# Substitutions in a minibinder against an MPT63-like protein

The starting design is a helical, 93-residue minibinder set against an MPT63-like domain-containing protein from Mycobacteriaceae.

Target: MFSQIAKKTAVTATGLVAAGMLAAAPAMADPTVVGFGETEEIQSPGGAIDYTVKNLQPSGHNDGIWYSDVTAKAVSGTPTPNIADFNARAVNSSTFAVMKGNEVDGLPNGPIAQGSQSSGRLYFDVKSGTAPDSVVYRDAGGHDKVVWKR

Starting design: SLYSEEEIEALRKRLLKIVRFLARQAKEYLRIKREFGDGLPEALERIKRILRKGYKKAKKIYEEYLKAMGSEDSEASQYYRVVAHHVETILEQ

Predicted starting complex, target first:
């Protein structure tokens, strides 16, 4: 705690209220934007995951469902993907959540051993909304981190 | 709605039970196709017959569930719709 007092003393040398100022502002960084099929590394609880997202397309049954293929590779640790962090997005900013309960071919919910990968589909509930053209990963604060687009 | 909460929950349970069953059958179909291609045609056809009968039943339950709920936004509705997509895809083959 003495080091904090010393920093406080340096701050009282006036105008040097550096502690805590704007520290929260860096969370406003722009997302990384890439094309479908490209891989982006995301820091997740438990470790880093390399995600590859591709093949965003309608289901083919005129049922308002779209899907993408996702591969998740554990780069470090034993991270667990959270499919709720993804959404599909249209140019008009409409956002479509991942549909839950896809045990047939969905991305598994379990942790991934380091150096291993997991693959599956994300299904999006578009209904009659504007056709999505991107898939977006958001962090826990709801900020866009990665956008895969055409 | 015309449905009590107890009736809605009973419909939800019936729906999820048959949807989980269909999901397991669809998953097995896809496993066989991945591992053997068309090398096990009798097994693939048996699963398709199971899916046809079960999906017909599931549609009737879903229609009543949806009538009771008034929208397709519940998690059970999403689960049904995803599994229905898989069943329809398989039965078109």

Binder helix 3 makes most contacts, reaching the target's His61 loop, its Met99–Asp105 loop, and strand residues Ile65, Tyr123 and Asp125. Helix 1 touches target Glu103 and Val104. Structures and effects on binding are all judged by computation, with nothing measured.

Each mutant is made from, and compared with, the incumbent, the best design so far. Substituted residues belong to the binder, and their contact partners to the target.

## Mutant 1

Arg20, Leu30 and Glu75 graze target Glu103, Val104 and Lys100 respectively, while Gln78 contacts Met99 and hydrogen-bonds to Asp125. What follows from p.Arg20Lys, p.Leu30Arg, p.Glu75Arg and p.Gln78Asn?

A much weaker binder is expected. Arg30 pairs with Asp105 but nears positive Arg121, Lys20 and Arg75 find no lasting partner, and the shorter Asn78 loses the hydrogen bond. Any could contribute.

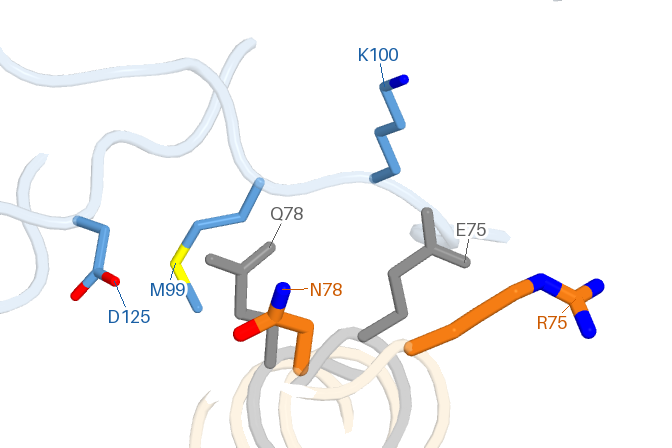
p.Gln78Asn and p.Glu75Arg near Met99, Lys100 and Asp125, with old side chains gray, new ones orange and target residues blue. Here and below, any dashes link polar atoms that lie close in one sampled model; the text goes by what most predictions agree on, which may be fewer bonds.

## Mutant 2

His86 in helix 3 touches target Val104 and hydrogen-bonds to Asn102, Asp105 and Tyr123. What does p.His86Tyr do?

It is expected to make a far weaker binder. Tyrosine still packs here but hydrogen-bonds only to Asp105. Histidine's compact ring, with its two nitrogens, probably fits this polar site better.

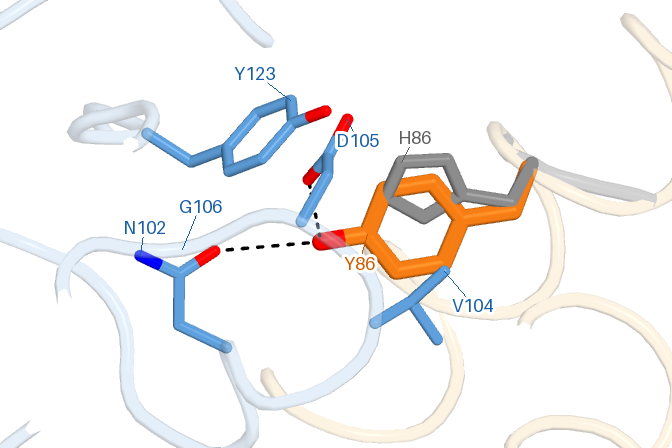
p.His86Tyr beside target Asn102, Val104, Asp105 and Tyr123.

## Mutant 3

Lys27 and Leu30 brush target Val104, while His85 touches Ser59 and hydrogen-bonds to His61 and Tyr123. How do p.Lys27His, p.Leu30Lys and p.His85Gln fare?

This mutant is expected to be a much weaker binder. It has no reliable modelled placement, so contacts cannot explain why.

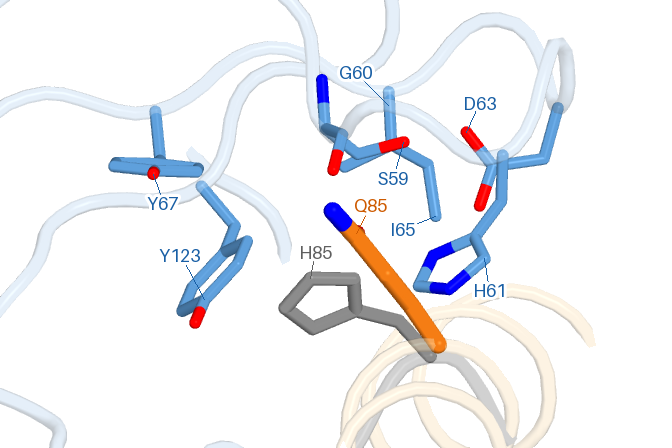
p.His85Gln overlaid on the earlier complex, near target Ser59, His61 and Tyr123.

## Mutant 4

Glu75 in helix 3 only skims target Lys100. What happens with p.Glu75Asp?

A stronger binder is expected, and it becomes the incumbent. Asp75 rests against Lys100, and binder Asp73 no longer lies near negative Asp125. Closer contact and less repulsion may both help.

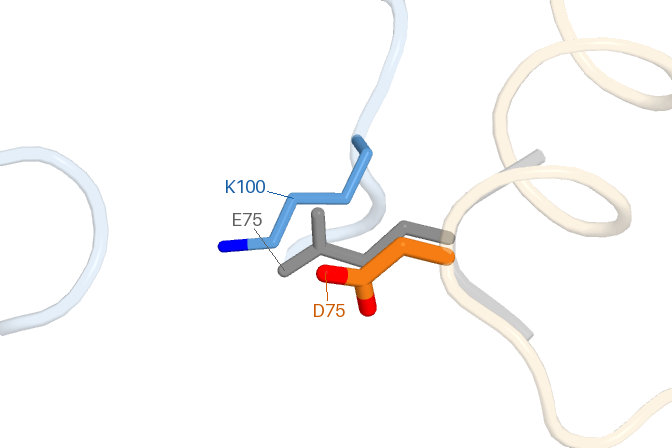
p.Glu75Asp beside target Lys100.

## Mutant 5

Ala26 touches target Val104, loop residue Asp73 pairs with Lys127, and Tyr79 lies on Gly101 and Glu103, hydrogen-bonding to the latter. What of p.Ala26Leu, p.Asp73Glu and p.Tyr79Trp?

The expectation is a far weaker binder. Leu26 and Glu73 keep their partners, while Trp79 adds Asn102 but drops the hydrogen bond. Binder Arg81 leaves Met99 and Glu92 loses its bond to His61, suggesting that added bulk shifts the helix.

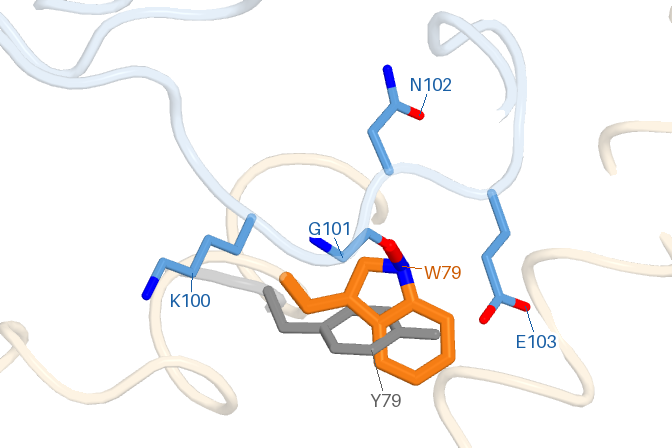
p.Tyr79Trp against target Gly101, Asn102 and Glu103.

## Mutant 6

Asp73 pairs with target Lys127, Asp75 and Gln78 contact Lys100, Gln78 also meets Met99, and Glu88 touches His61. How does the design respond to p.Asp73Trp, p.Asp75Thr, p.Gln78Tyr and p.Glu88Asn?

It is expected to be a much weaker binder. No dependable arrangement emerges, leaving the cause unresolved.

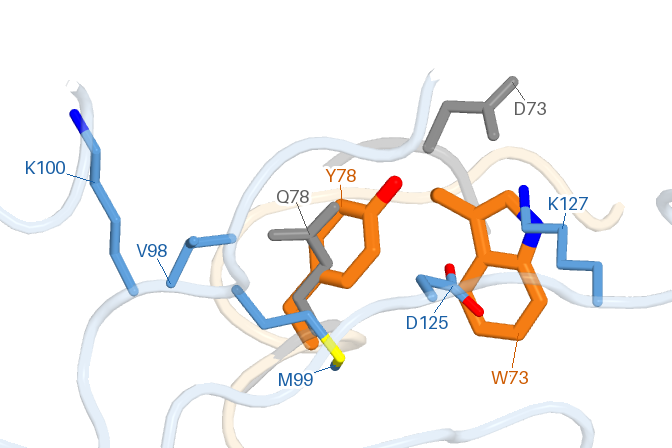
p.Gln78Tyr and p.Asp73Trp with target Met99, Lys100, Asp125 and Lys127.

## Mutant 7

Leu30 grazes target Val104, Tyr79 covers Gly101 and Glu103, and Thr89 hydrogen-bonds to His61. What comes of p.Leu30Phe, p.Tyr79Asp and p.Thr89Val?

A far weaker binder is expected. Phe30 reaches Val104, but Val89 touches His61 without bonding and Asp79 scarcely meets the loop. Replacing a ring with an acid near Glu103 is plausibly costly.

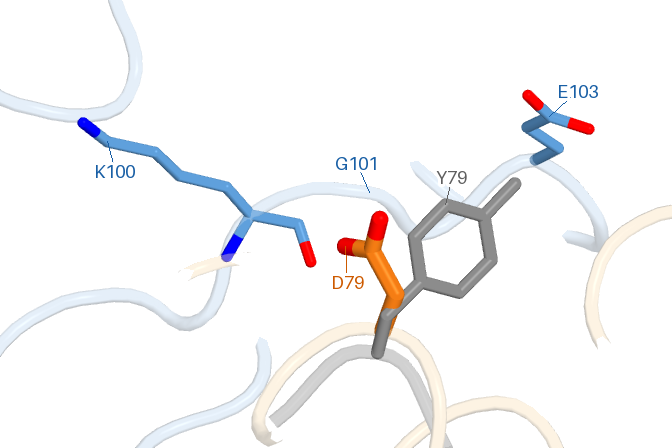
p.Tyr79Asp near target Lys100, Gly101 and Glu103.

## Mutant 8

Asp75 touches target Lys100, and Tyr79 covers Gly101 and Glu103. Arg81 contacts Ile65, Met99 and the Asp63 backbone, and pairs with Asp125. What do p.Asp75Tyr, p.Tyr79Asn and p.Arg81Asp bring?

They are expected to yield a much weaker binder. Tyr75 reaches Lys100 and Gly101, but Asn79 keeps only Gly101 and Asp81 merely grazes Met99. The charge reversal removes the Asp125 salt bridge, probably part of the cost.

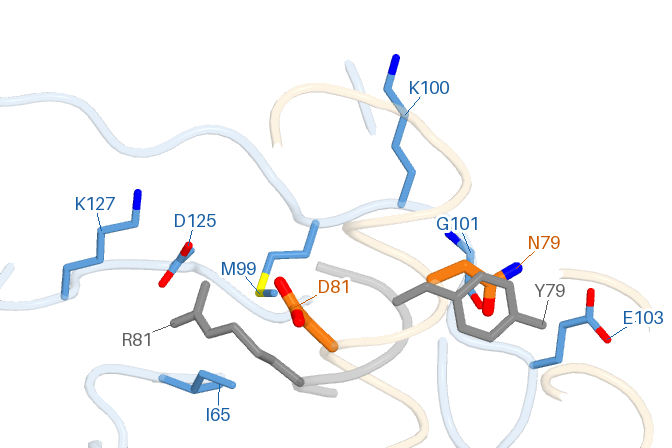
p.Arg81Asp and p.Tyr79Asn near target Met99, Gly101, Glu103 and Asp125.

## Mutant 9

Asp75 meets target Lys100, Tyr79 hydrogen-bonds to Glu103, and Val82 sits against Met99, Gly101 and Tyr123. Where do p.Asp75Glu, p.Tyr79Phe and p.Val82Ile lead?

This mutant is expected to be a stronger binder and takes over as incumbent. Glu75 touches Lys100 and Gly101, Phe79 keeps the ring's packing without the hydrogen bond, and Ile82 meets Met99, Asn102 and Tyr123. Binder Arg20 gains a salt bridge to Glu103, and Lys27 settles on Val104. A snugger overall fit seems likely, though no substitution is isolated.

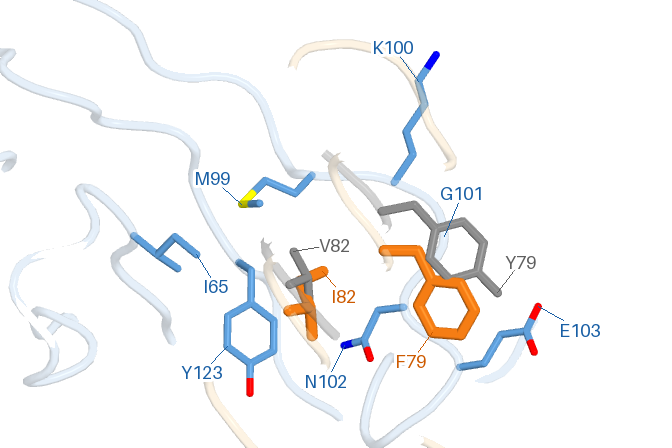
p.Val82Ile and p.Tyr79Phe among target Met99, Gly101, Asn102, Glu103 and Tyr123.

## Mutant 10

Lys27 in helix 1 leans on target Val104. What is the effect of p.Lys27Arg?

An equally strong binder, roughly, is expected, so the incumbent stays. Arginine keeps Val104 and adds a hydrogen bond to Glu103's backbone, apparently worth little.

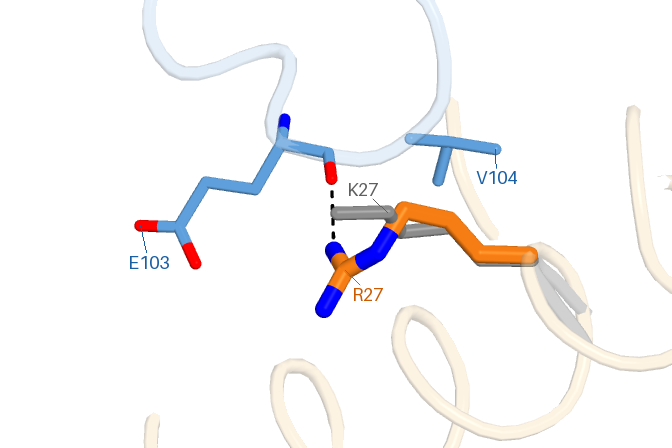
p.Lys27Arg beside target Glu103 and Val104.

## Mutant 11

Glu75 touches target Lys100 and Gly101, Phe79 covers Gly101 and Glu103, and Thr89 and Glu92 hydrogen-bond to His61. How do p.Glu75Lys, p.Phe79Leu, p.Thr89Ser and p.Glu92Tyr compare?

The result is expected to be a far weaker binder. Lys75, perhaps repelled by Lys100, loses steady contact, as does Tyr92. Leu79 keeps only Glu103, and Ser89 just brushes His61.

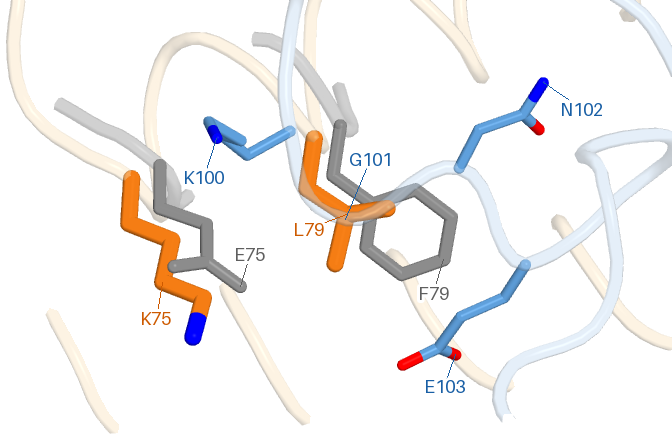
p.Phe79Leu and p.Glu75Lys near target Lys100, Gly101 and Glu103.

## Mutant 12

Leu30 skims target Val104. His85 touches Ser59 and Tyr123 and, like Glu92, hydrogen-bonds to His61, which Glu88 also contacts. What follows from p.Leu30Tyr, p.His85Thr, p.Glu88His and p.Glu92Met?

A stronger binder is expected, and all four carry forward. Thr85 hydrogen-bonds to Asp63, His88 rests on His61, and binder Thr89 adds a backbone bond to His61. Met92 hardly touches the target and Tyr30 has no stable partner, so the gain may come from reseating helix 3 against this loop.

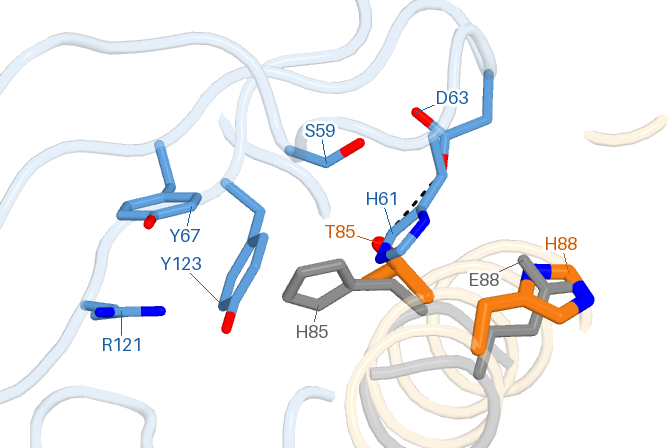
p.His85Thr and p.Glu88His near target Ser59, His61, Asp63 and Tyr123.

## Mutant 13

Lys27 still touches target Val104. What does p.Lys27Arg do in this background?

The mutant is expected to be neither stronger nor weaker, and is not kept. Arginine simply retains Val104, suggesting either long, basic side chain serves.

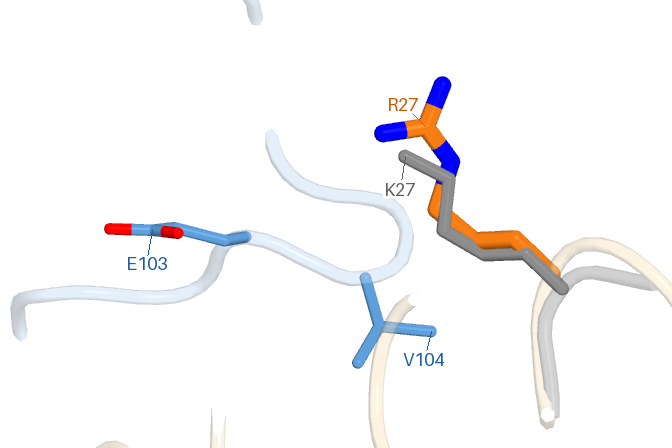
p.Lys27Arg with target Glu103 and Val104.

## Mutant 14

Asp73 pairs with target Lys127 and Arg81 with Asp125. Gln78 bonds to the Lys100 backbone and, like Arg81, touches Met99. What happens with p.Asp73Gln, p.Gln78Asp and p.Arg81Leu?

A much weaker binder is expected, with no trustworthy placement to inspect. Neither salt bridge is chemically possible now, but the cause remains uncertain.

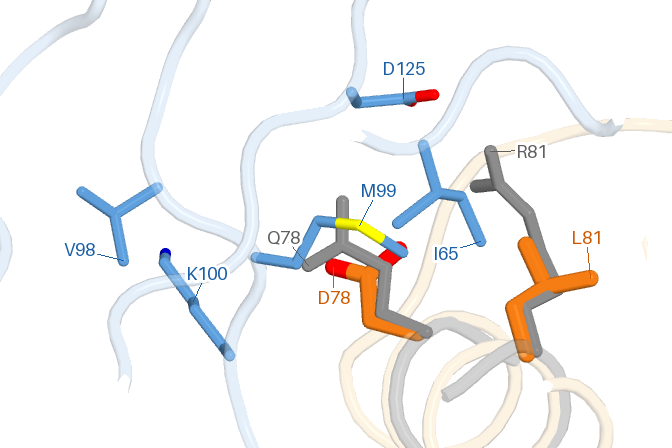
p.Arg81Leu and p.Gln78Asp overlaid on the earlier complex, near target Met99, Lys100 and Asp125.

## Mutant 15

Arg20 pairs with target Glu103, Ala23 grazes Val104, Lys27 rests on it, and Phe79 spans Gly101 to Glu103. What of p.Arg20Tyr, p.Ala23Leu, p.Lys27Glu and p.Phe79Leu?

Together they are expected to give a far weaker binder. Leu23 packs against Val104, but Tyr20 and Glu27 make only glancing contact and Leu79 keeps just Gly101. This acidic loop probably prefers the positive charges and the flat ring.

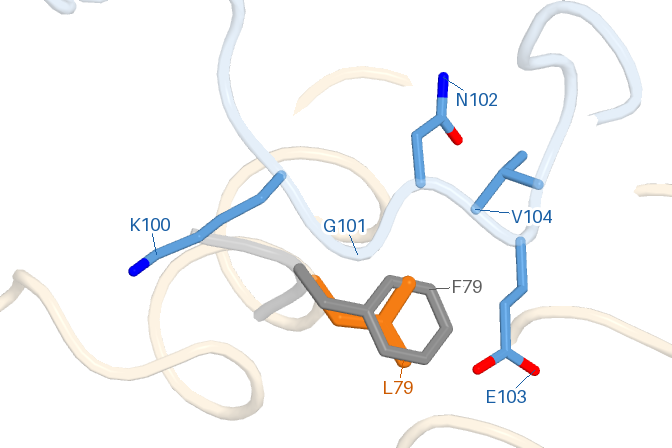
p.Phe79Leu against target Gly101, Asn102 and Glu103.

## Mutant 16

Asp73 forms a salt bridge with target Lys127 while lying near Asp125. What does p.Asp73Asn change?

A binder of similar strength is expected, and the incumbent remains. Neutral Asn73 only brushes both residues, so the lost attraction and lost repulsion may cancel.

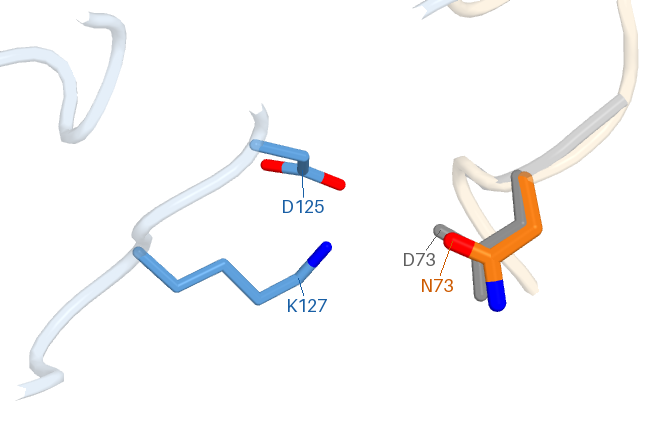
p.Asp73Asn near target Asp125 and Lys127.

## Mutant 17

Arg20 pairs with target Glu103, Glu75 touches Lys100 and Gly101, and Val83 skims Val104. How do p.Arg20Trp, p.Glu75Gln and p.Val83Ile fare?

This is expected to be a much weaker binder. Trp20 touches Glu103 without a salt bridge, while Gln75 and Ile83 only graze the loop. Losing both charges may be responsible.

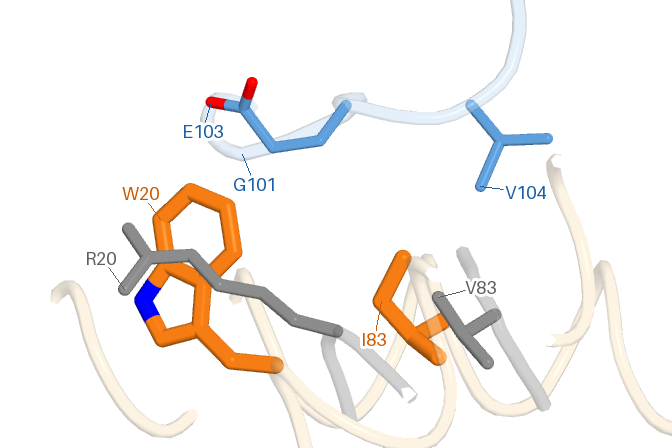
p.Arg20Trp and p.Val83Ile near target Gly101, Glu103 and Val104.

## What the target wants

Mutant 12 is the best overall, with a confidently modelled interface, and is expected to be a far stronger binder than the start. It carries p.Leu30Tyr, p.Tyr79Phe, p.Val82Ile, p.His85Thr, p.Glu88His and p.Glu92Met, with position 75 back at glutamate.

Final design: SLYSEEEIEALRKRLLKIVRFLARQAKEYYRIKREFGDGLPEALERIKRILRKGYKKAKKIYEEYLKAMGSEDSEASQFYRIVATHVHTILMQ

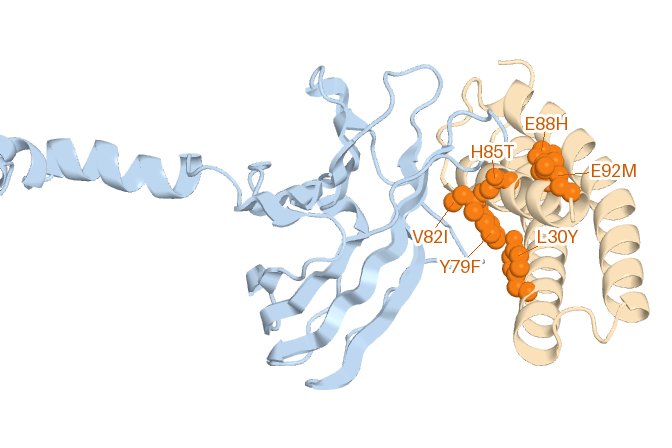
The final complex, with the target pale blue, the binder pale orange and side chains that differ from the start as orange spheres.

The predictions favor a helix 3 with Phe79 across target Gly101–Glu103, hydrophobic Ile82 against Met99 and Tyr123, and His86 hydrogen-bonding to Asp105 and Tyr123. Around this core they favor an acid at 75 beside target Lys100, Gln78 on Met99, and Arg81 opposite Asp125. Small hydroxyl-bearing Thr85 and Thr89, with His88, suit the target's His61–Asp63 loop. In helix 1, Arg20 complements target Glu103, and lysine or arginine at 27 covers Val104. Binder position 73 accepts aspartate or asparagine.

The clearest thing to avoid is tyrosine at 86. Non-aromatic residues or tryptophan at 79, positive charge at 75, and replacements for Arg20, Gln78, Arg81 or Thr89 also accompany weaker predicted binding, though only in combination with other substitutions.